The starting design was an antibody Fv modelled against a putative proteic killer suppression protein from Microbacterium, possibly a single domain of it. Nothing was tested at the bench: the structures and all effects on binding were computed.

Target sequence: MQLQFGDEELEHLAYETVSGADGWPAPLLRRYRRVLQMISAATSPADLEALLSLRVLSAPSGVASGATLRIDDEHRLRVSYPRVNSGAVAVIEAVEQD

Starting design: VH: EVQLVESGGGLVQPGGSLRLSCATSGFTSSGYIMSWVRQAPGKGLVWIGEVYSVFGLANYTPSLKDQFTISRDNAKNTLYLQMNSLRAEDTAVYYCTRASVYVDEDIGFAIAYWGQGTLVTVSS VL: DIQMTQSPSSLSASVGDRVTITCRASQDVGKELNWYQQKPGKAPKLLIYYADKLQSGVPSRFSGSGSGTDFTFTISSLQPEDIATYYCQQDFYDPETFGQGTKLEIK

Predicted starting complex, target first:
Amino acid sequence: MQLQFGDEELEHLAYETVSGADGWPAPLLRRYRRVLQMISAATSPADLEALLSLRVLSAPSGVASGATLRIDDEHRLRVSYPRVNSGAVAVIEAVEQD
Amino acid sequence: EVQLVESGGGLVQPGGSLRLSCATSGFTSSGYIMSWVRQAPGKGLVWIGEVYSVFGLANYTPSLKDQFTISRDNAKNTLYLQMNSLRAEDTAVYYCTRASVYVDEDIGFAIAYWGQGTLVTVSS
Amino acid sequence: DIQMTQSPSSLSASVGDRVTITCRASQDVGKELNWYQQKPGKAPKLLIYYADKLQSGVPSRFSGSGSGTDFTFTISSLQPEDIATYYCQQDFYDPETFGQGTKLEIK
Repeated sequence: MQLQFGDEELEHLAYETVSGADGWPAPLLRRYRRVLQMISAATSPADLEALLSLRVLSAPSGVASGATLRIDDEHRLRVSYPRVNSGAVAVIEAVEQD
Repeated sequence: EVQLVESGGGLVQPGGSLRLSCATSGFTSSGYIMSWVRQAPGKGLVWIGEVYSVFGLANYTPSLKDQFTISRDNAKNTLYLQMNSLRAEDTAVYYCTRASVYVDEDIGFAIAYWGQGTLVTVSS
Repeated sequence: DIQMTQSPSSLSASVGDRVTITCRASQDVGKELNWYQQKPGKAPKLLIYYADKLQSGVPSRFSGSGSGTDFTFTISSLQPEDIATYYCQQDFYDPETFGQGTKLEIK
């Protein structure tokens, strides 16, 4: 899926090496990027679930509009799936602490 | 079925260069973190580095990063390890590896898939 | 880099014995610790992931426990085919690092 970001800081954390300014522990940043790699590689929300790599913790019934994915023991990634005319898009909305 | 097949090992003189190849099949390589691991004869396992296909990110063991470069060719389903300025201590079996991701509340990236390895010998 | 220290470095045991191998990380790695078996001339095989989870197809006599810095690998009843070298590995920090290995022999 094509990645988009609902937050500029989340985009910086995905692509840039300036991690010390953001206050994220190095292990969290490592897990975040690994999970983003897997979302990016999936062709659809259904294919992401079928990769057996990420448990979708909350998916709407009927039409998948988003998911919450565990990235470590204390953090979850919130993702939305907007309807688009070409390809599937995953919007990285937030990293939330449990 | 997932297959990883290394090639390009052999004898090389100190200071020389060598490029290893890993032919991949049975999976879409863009979905996975790929890595190289080596093992000197009678010694333990050493992680060399990994590559992410989507972001162009690569991470290396710091002491090896000036010597080794990991790259991939998605059109050929092939992972590469470029090795430069080789020394006797670089003599090892080199494994191509793929991380697996485990579903459940505990997401893991353990190395579930290993090639059979290719031997590199650095000797005068 | 995170140093992983295995104990013992080698061990000899009888068929049916309970075998215990320990792994200590130089820093807290949570539960991101894996165990591998390597037989002579073969590539490593994943046995245990995320400290205590059994890889598909691995016999239930193999188990793992621990979190943070101290981890234990156990074979509940040693079998002849368990002759191998065993490695722990952390994947929490970059670079990923392995323990030095434990060579297991049958007496």

Numbering is sequential along each chain, rather than by an antibody scheme. Residues marked VH or VL belong to the binder, and unmarked residues to the target.

The Fv sat across the target helix carrying R30, R31, R33, R34 and Q37. VH E50 and VL E96 formed salt bridges with R30 and R34, and VL E32 with R31. CDR-H2 lay around Q37, CDR-H3 reached toward L52, R70 and D73, and CDR-L3 covered P27. Each step modified the best design so far, termed the template.

## Step 1: VH 54

V to T at position 54 of VH altered a CDR-H2 residue that packed against Q37 and made a backbone hydrogen bond with it. Following the substitution, the complex showed impaired predicted binding. Threonine touched S40 but lost both Q37 contacts, which probably explained the decline.

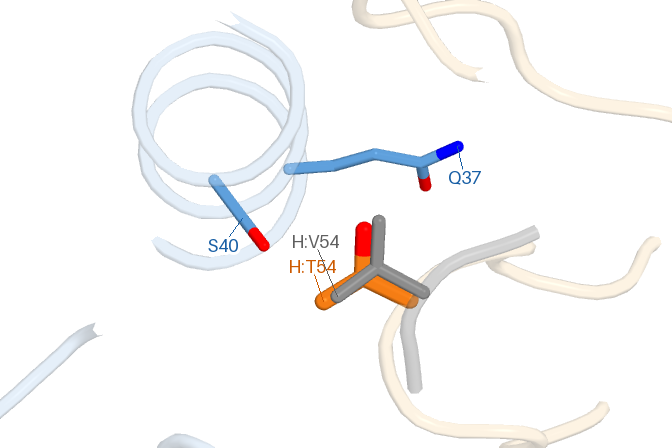
VH V to T at position 54 (old side chain gray, new orange), with target residues Q37 and S40 in blue. Dashes in these pictures mark polar contacts in a single prediction; only those that persist from model to model count as bonds in the text.

## Step 2: VH 108

G to N at position 108 of VH replaced a CDR-H3 glycine that only grazed R31. Relative to the template, the predicted interaction was neither stronger nor weaker. Asparagine stayed equally marginal, apparently offering the target little, and VL E32 stopped packing against R31. The template was retained.

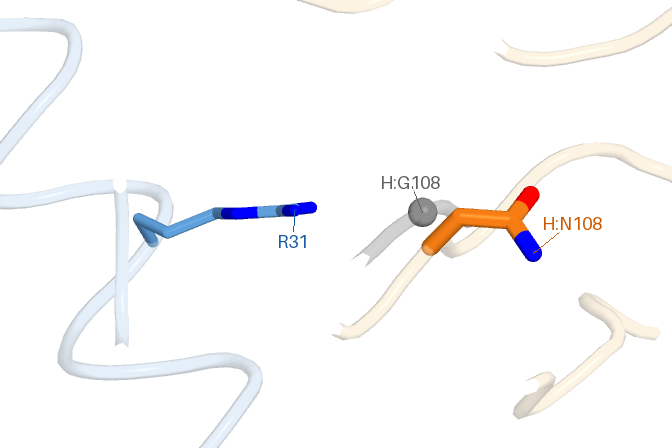
VH G to N at position 108, beside R31.

## Step 3: VH 55

F to I at position 55 of VH removed a CDR-H2 ring that lay against L3, Y15, L36 and Q37. The variant registered a loss in predicted affinity. Isoleucine reached only Y15 and R33, the pose shifted, and VH Y52 and VH V103 lost their packing with Q37 and L52, respectively. A side chain branched close to the backbone may have fitted this largely hydrophobic patch poorly.

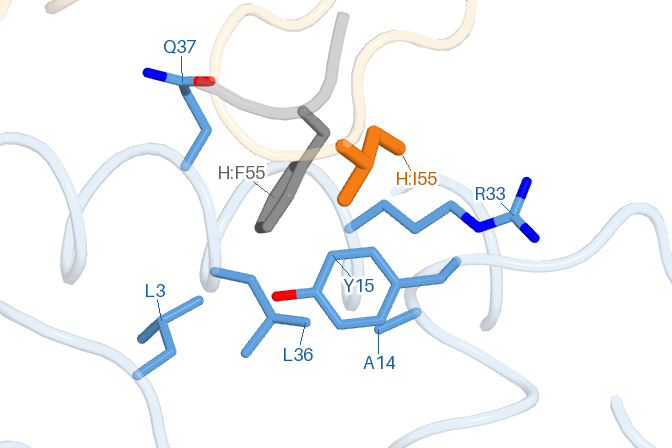
VH F to I at position 55, with L3, A14, Y15, R33, L36 and Q37.

## Step 4: VH 55 and 106

F to L at position 55 of VH replaced the same ring, while D to F at position 106 of VH removed a CDR-H3 carboxylate lying near the similarly charged D73. Per the model, the pair probably boosted affinity, and it became the template.

Leucine kept Y15, L36 and Q37 and exchanged L3 for R33. Phenylalanine packed against R31, R70, I71 and D72. Relief of charge repulsion and a good leucine fit were both plausible causes, but neither was isolated.

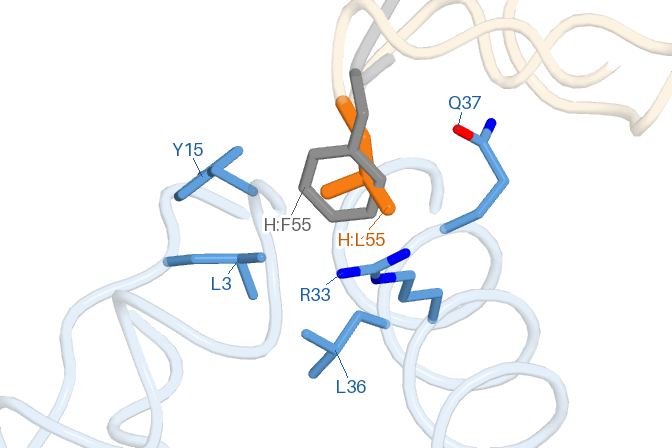
VH F to L at position 55, with L3, Y15, R33, L36 and Q37.

## Step 5: VH 54

V to A at position 54 of VH shortened a residue that now packed against Q37 and S40 and still made its backbone hydrogen bond with Q37. The resulting design was predicted to bind better and was carried forward. Alanine kept the hydrogen bond, which threonine had lost, along with the S40 contact. A small side chain may have let the loop settle more comfortably against the helix.

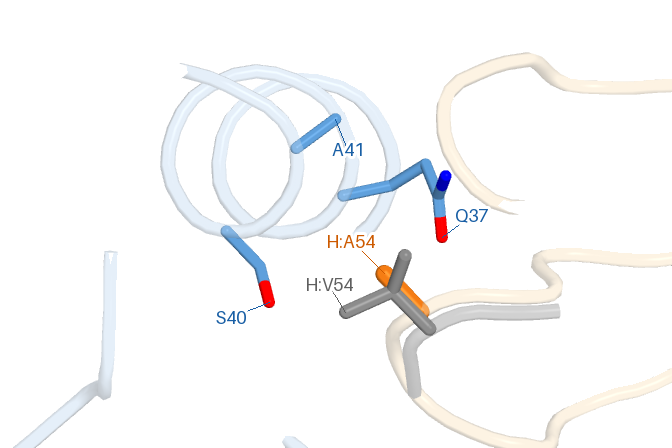
VH V to A at position 54, with Q37, S40 and A41.

## Step 6: VH 99 and VL 91

A to G at position 99 of VH, in CDR-H3, was combined with D to V at position 91 of VL, in CDR-L3. The alanine had brushed R34, and the aspartate made a backbone hydrogen bond with R30. With both in place, the modelled complex showed impaired binding.

Glycine made no persistent contact, while valine formed backbone hydrogen bonds with R30 and R34. The R34 salt bridge passed from VH E50 to VL E32. Removing an acid near the arginines or loosening CDR-H3 could each have been responsible.

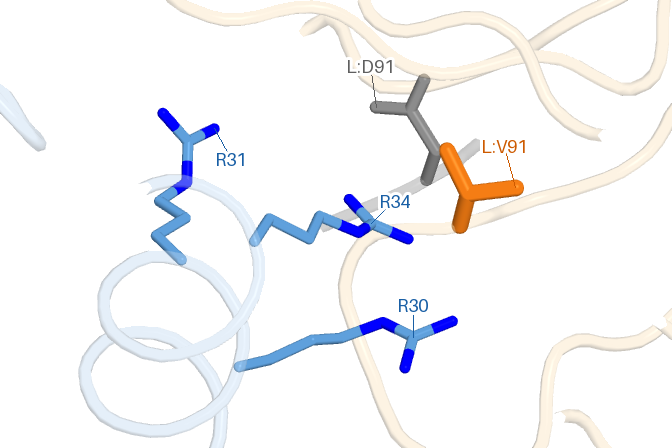
VL D to V at position 91, with R30, R31 and R34.

## Step 7: VH 107

I to V at position 107 of VH trimmed a CDR-H3 residue that packed against V35, M38, L52 and L69 and shared a main-chain hydrogen bond with R70. The predicted interaction remained about as strong as that of the template, which was kept. Valine retained only M38 and made a backbone hydrogen bond with R31, suggesting that the fuller hydrophobic packing was dispensable.

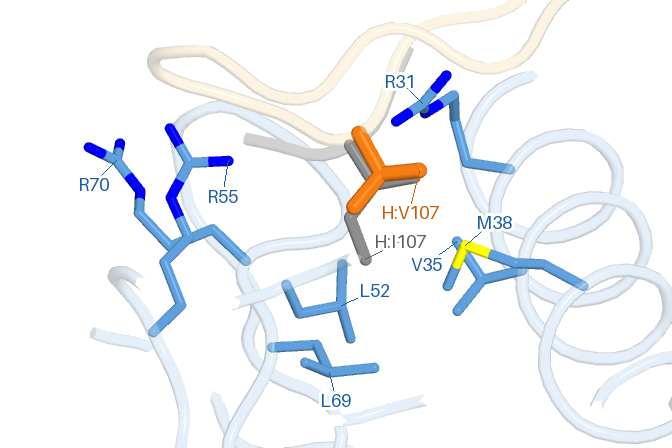
VH I to V at position 107, with R31, V35, M38, L52, R55, L69 and R70.

## Step 8: VH 106

F to I at position 106 of VH removed the ring resting on R70, I71 and D72. The variant gave essentially no change in predicted affinity and was not adopted. Isoleucine still contacted R70 and D72, so an uncharged, hydrophobic side chain appeared sufficient without aromaticity.

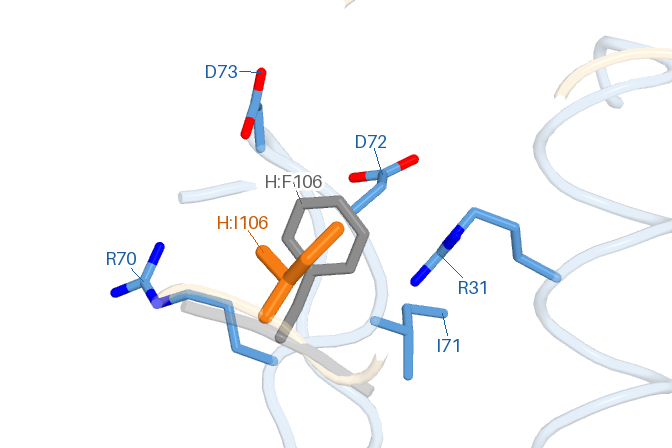
VH F to I at position 106, with R31, R70, I71, D72 and D73.

## Step 9: VH 108 and VL 92

G to I at position 108 of VH was paired with F to R at position 92 of VL. The glycine lay at the fringe of R31, and the CDR-L3 phenylalanine packed against P27. According to the model, affinity probably rose, and this variant became the template. Isoleucine remained peripheral and arginine still packed against P27, so the contacts did not explain the gain, and neither substitution could be credited alone.

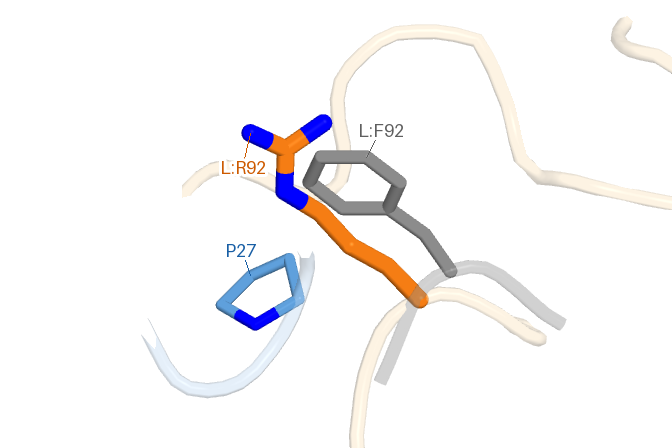
VL F to R at position 92, beside P27.

## Step 10: VH 107 and VL 94

I to P at position 107 of VH accompanied D to I at position 94 of VL. Besides its hydrophobic and R70 contacts, the isoleucine now made a backbone hydrogen bond with R31; the CDR-L3 aspartate formed a salt bridge with R30. The design was predicted to bind about as well as the template, which stayed in place.

Proline kept the R31 bond and touched R70, while VL I94 packed against R30. VL D91 lost the template's salt bridges to R30 and R34. New M38 packing by VH V101 and VH F109 may have compensated.

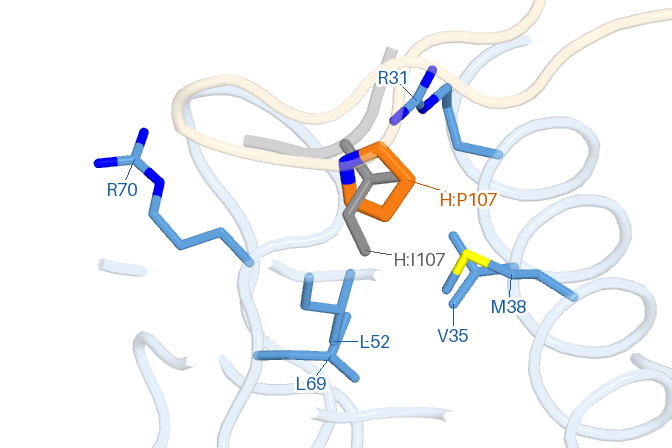
VH I to P at position 107, with R31, V35, M38, L52, L69 and R70.

## Step 11: VH 31 and VL 92

G to L at position 31 of VH enlarged a CDR-H1 residue that skirted Q37 and A41, and R to V at position 92 of VL shortened the side chain on P27. After these substitutions, computed binding was impaired. Leucine packed against A41 and valine preserved the P27 contact, leaving no evident explanation in the contacts.

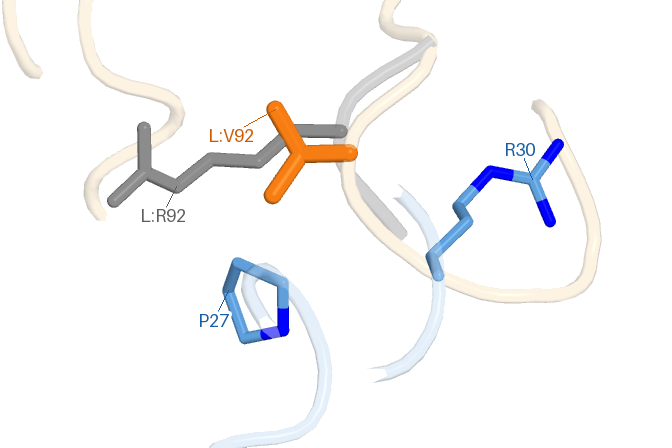
VL R to V at position 92, with P27 and R30.

## Step 12: VH 107 and VL 94

I to N at position 107 of VH placed a polar group where isoleucine had met V35, M38, L52 and L69, and D to S at position 94 of VL removed a partner of R30. Compared with the template, the predicted interaction was neither stronger nor weaker, and the pair was set aside.

Asparagine kept the R31 bond and hydrogen-bonded to the backbone of L51 and S53. Serine hardly reached R30, and VL D91 again lost its salt bridges. The new hydrogen bonds possibly offset these losses.

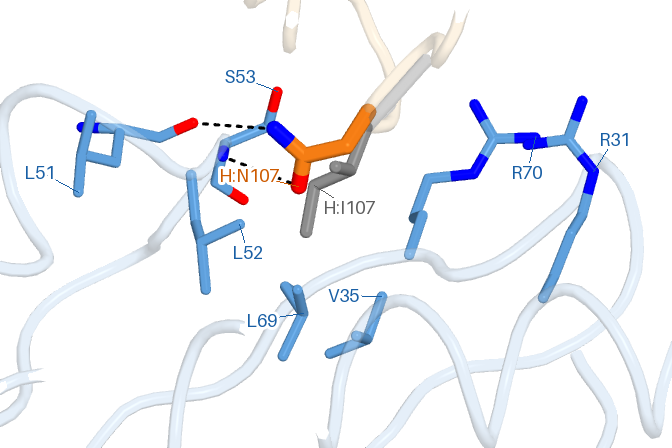
VH I to N at position 107, with R31, V35, L51, L52, S53, L69 and R70.

## Step 13: VH 107

I to F at position 107 of VH brought a ring into the same hydrophobic patch. The variant showed no appreciable change in predicted affinity, and the template stood. Phenylalanine kept M38, L52 and the R31 bond but lost V35, L69 and R70. The position appeared tolerant, perhaps because every variant made the backbone bond with R31.

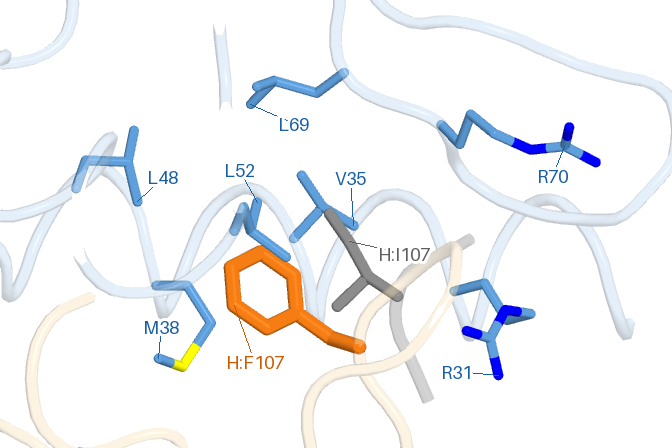
VH I to F at position 107, with R31, V35, M38, L48, L52, L69 and R70.

## Step 14: VH 53 and 108

S to T at position 53 of VH altered a CDR-H2 residue with a backbone hydrogen bond to Q37, and I to L at position 108 of VH reshaped the marginal neighbor of R31. The model indicated that affinity was probably unaltered, so neither was carried forward. Threonine added a further hydrogen bond to Q37 and leucine stayed peripheral. Lost backbone bonds, from VH A54 to S40 and VH I107 to R70, may have cancelled any benefit.

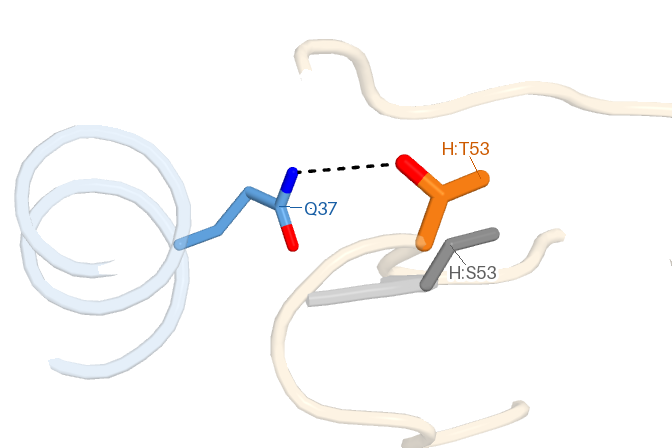
VH S to T at position 53, beside Q37.

## Step 15: VH 33 and VL 32

I to E at position 33 of VH changed a CDR-H1 residue packed against R34, while E to Q at position 32 of VL neutralized the CDR-L1 partner of R31. This design was expected to bind worse than the template.

VH E33 formed a salt bridge with R34, but VH E50 lost its own. Glutamine only brushed R31 and R34, and VL D91 lost its bridge to R30. The added acid seemingly displaced an existing partner while R31 gave up its bridge, although the two effects were not separated.

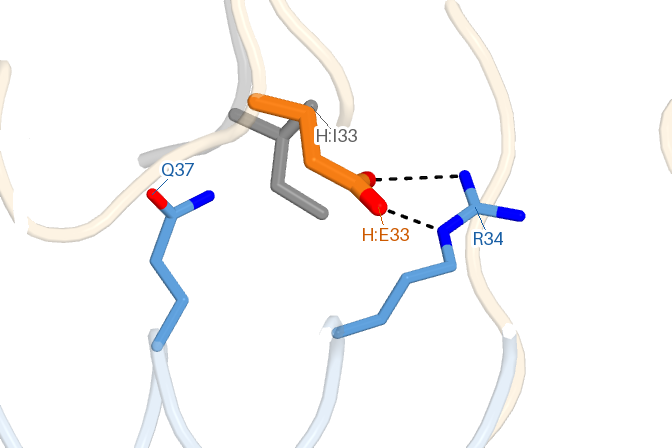
VH I to E at position 33, with R34 and Q37.

## Step 16: VH 31 and 57

G to K at position 31 of VH replaced the glycine bordering Q37 and A41, and L to E at position 57 of VH replaced a CDR-H2 leucine resting on Y15. Following these substitutions, the complex showed impaired predicted binding.

Lysine packed against A41 and formed a salt bridge with D47, but glutamate made no lasting contact. VH A54 lost its S40 hydrogen bond and A41 packing. Either the lost Y15 contact or crowding near A41 could have outweighed the new bridge.

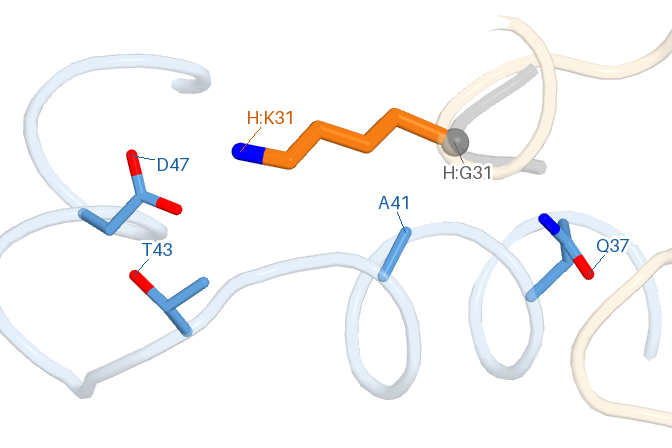
VH G to K at position 31, with Q37, A41, T43 and D47.

## Step 17: VH 55 and VL 91

L to F at position 55 of VH restored the original ring, alongside D to G at position 91 of VL. The leucine had contacted Y15, R33, L36 and Q37, and the aspartate had bridged R30 and R34. Relative to the template, the predicted interaction was weaker.

Phenylalanine regained L3 but lost R33 and leucine's backbone bond with Q37, and VH A54 parted from S40. Glycine kept only a backbone bond with R30. Both the displaced CDR-H2 contacts and the missing charge plausibly contributed.

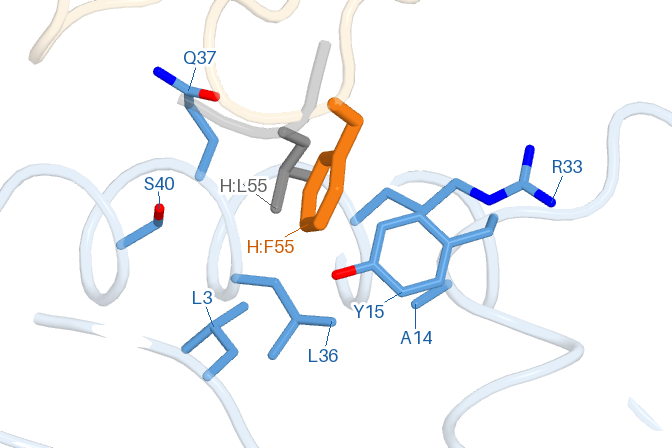
VH L to F at position 55, with L3, A14, Y15, R33, L36, Q37 and S40.

## The final design

The best design was the template from step 9. It carried V to A at position 54, F to L at 55, D to F at 106 and G to I at 108 in VH, and F to R at 92 in VL. It was predicted to bind far better than the starting design, with a confidently modelled interface.

Final sequence: VH: EVQLVESGGGLVQPGGSLRLSCATSGFTSSGYIMSWVRQAPGKGLVWIGEVYSALGLANYTPSLKDQFTISRDNAKNTLYLQMNSLRAEDTAVYYCTRASVYVDEFIIFAIAYWGQGTLVTVSS VL: DIQMTQSPSSLSASVGDRVTITCRASQDVGKELNWYQQKPGKAPKLLIYYADKLQSGVPSRFSGSGSGTDFTFTISSLQPEDIATYYCQQDRYDPETFGQGTKLEIK

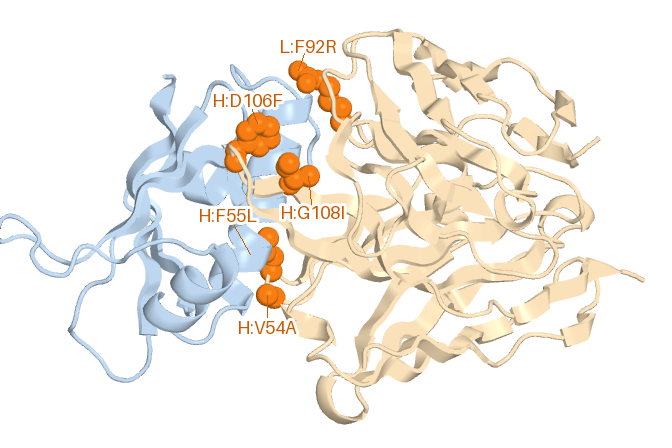
The final complex, with the target pale blue, the binder pale orange and side chains differing from the start as orange spheres.

## What the predictions favored

The predictions favored acidic partners for the target's arginines: VH E50, VL D91 and VL E96 for R30 and R34, and VL E32 for R31. Variants replacing VL D91 or VL E32 fared worse, though always alongside another substitution, whereas VL D94 appeared dispensable.

Around Q37 and S40, they favored backbone hydrogen bonds from CDR-H2, with a small alanine at VH 54. Leucine at VH 55, covering Y15 and L36, featured in the best designs. Near R70 and D73, VH 106 suited a hydrophobic side chain, aromatic or aliphatic, while VH 107 accepted varied chemistry. The benefit of VH I108 with VL R92 remained unexplained.

On these predictions, the choices to avoid were threonine at VH 54 and isoleucine at VH 55. Less certainly, because the evidence came from paired substitutions, they included an acid at VH 33, 57 or 106 and a large side chain at VH 31.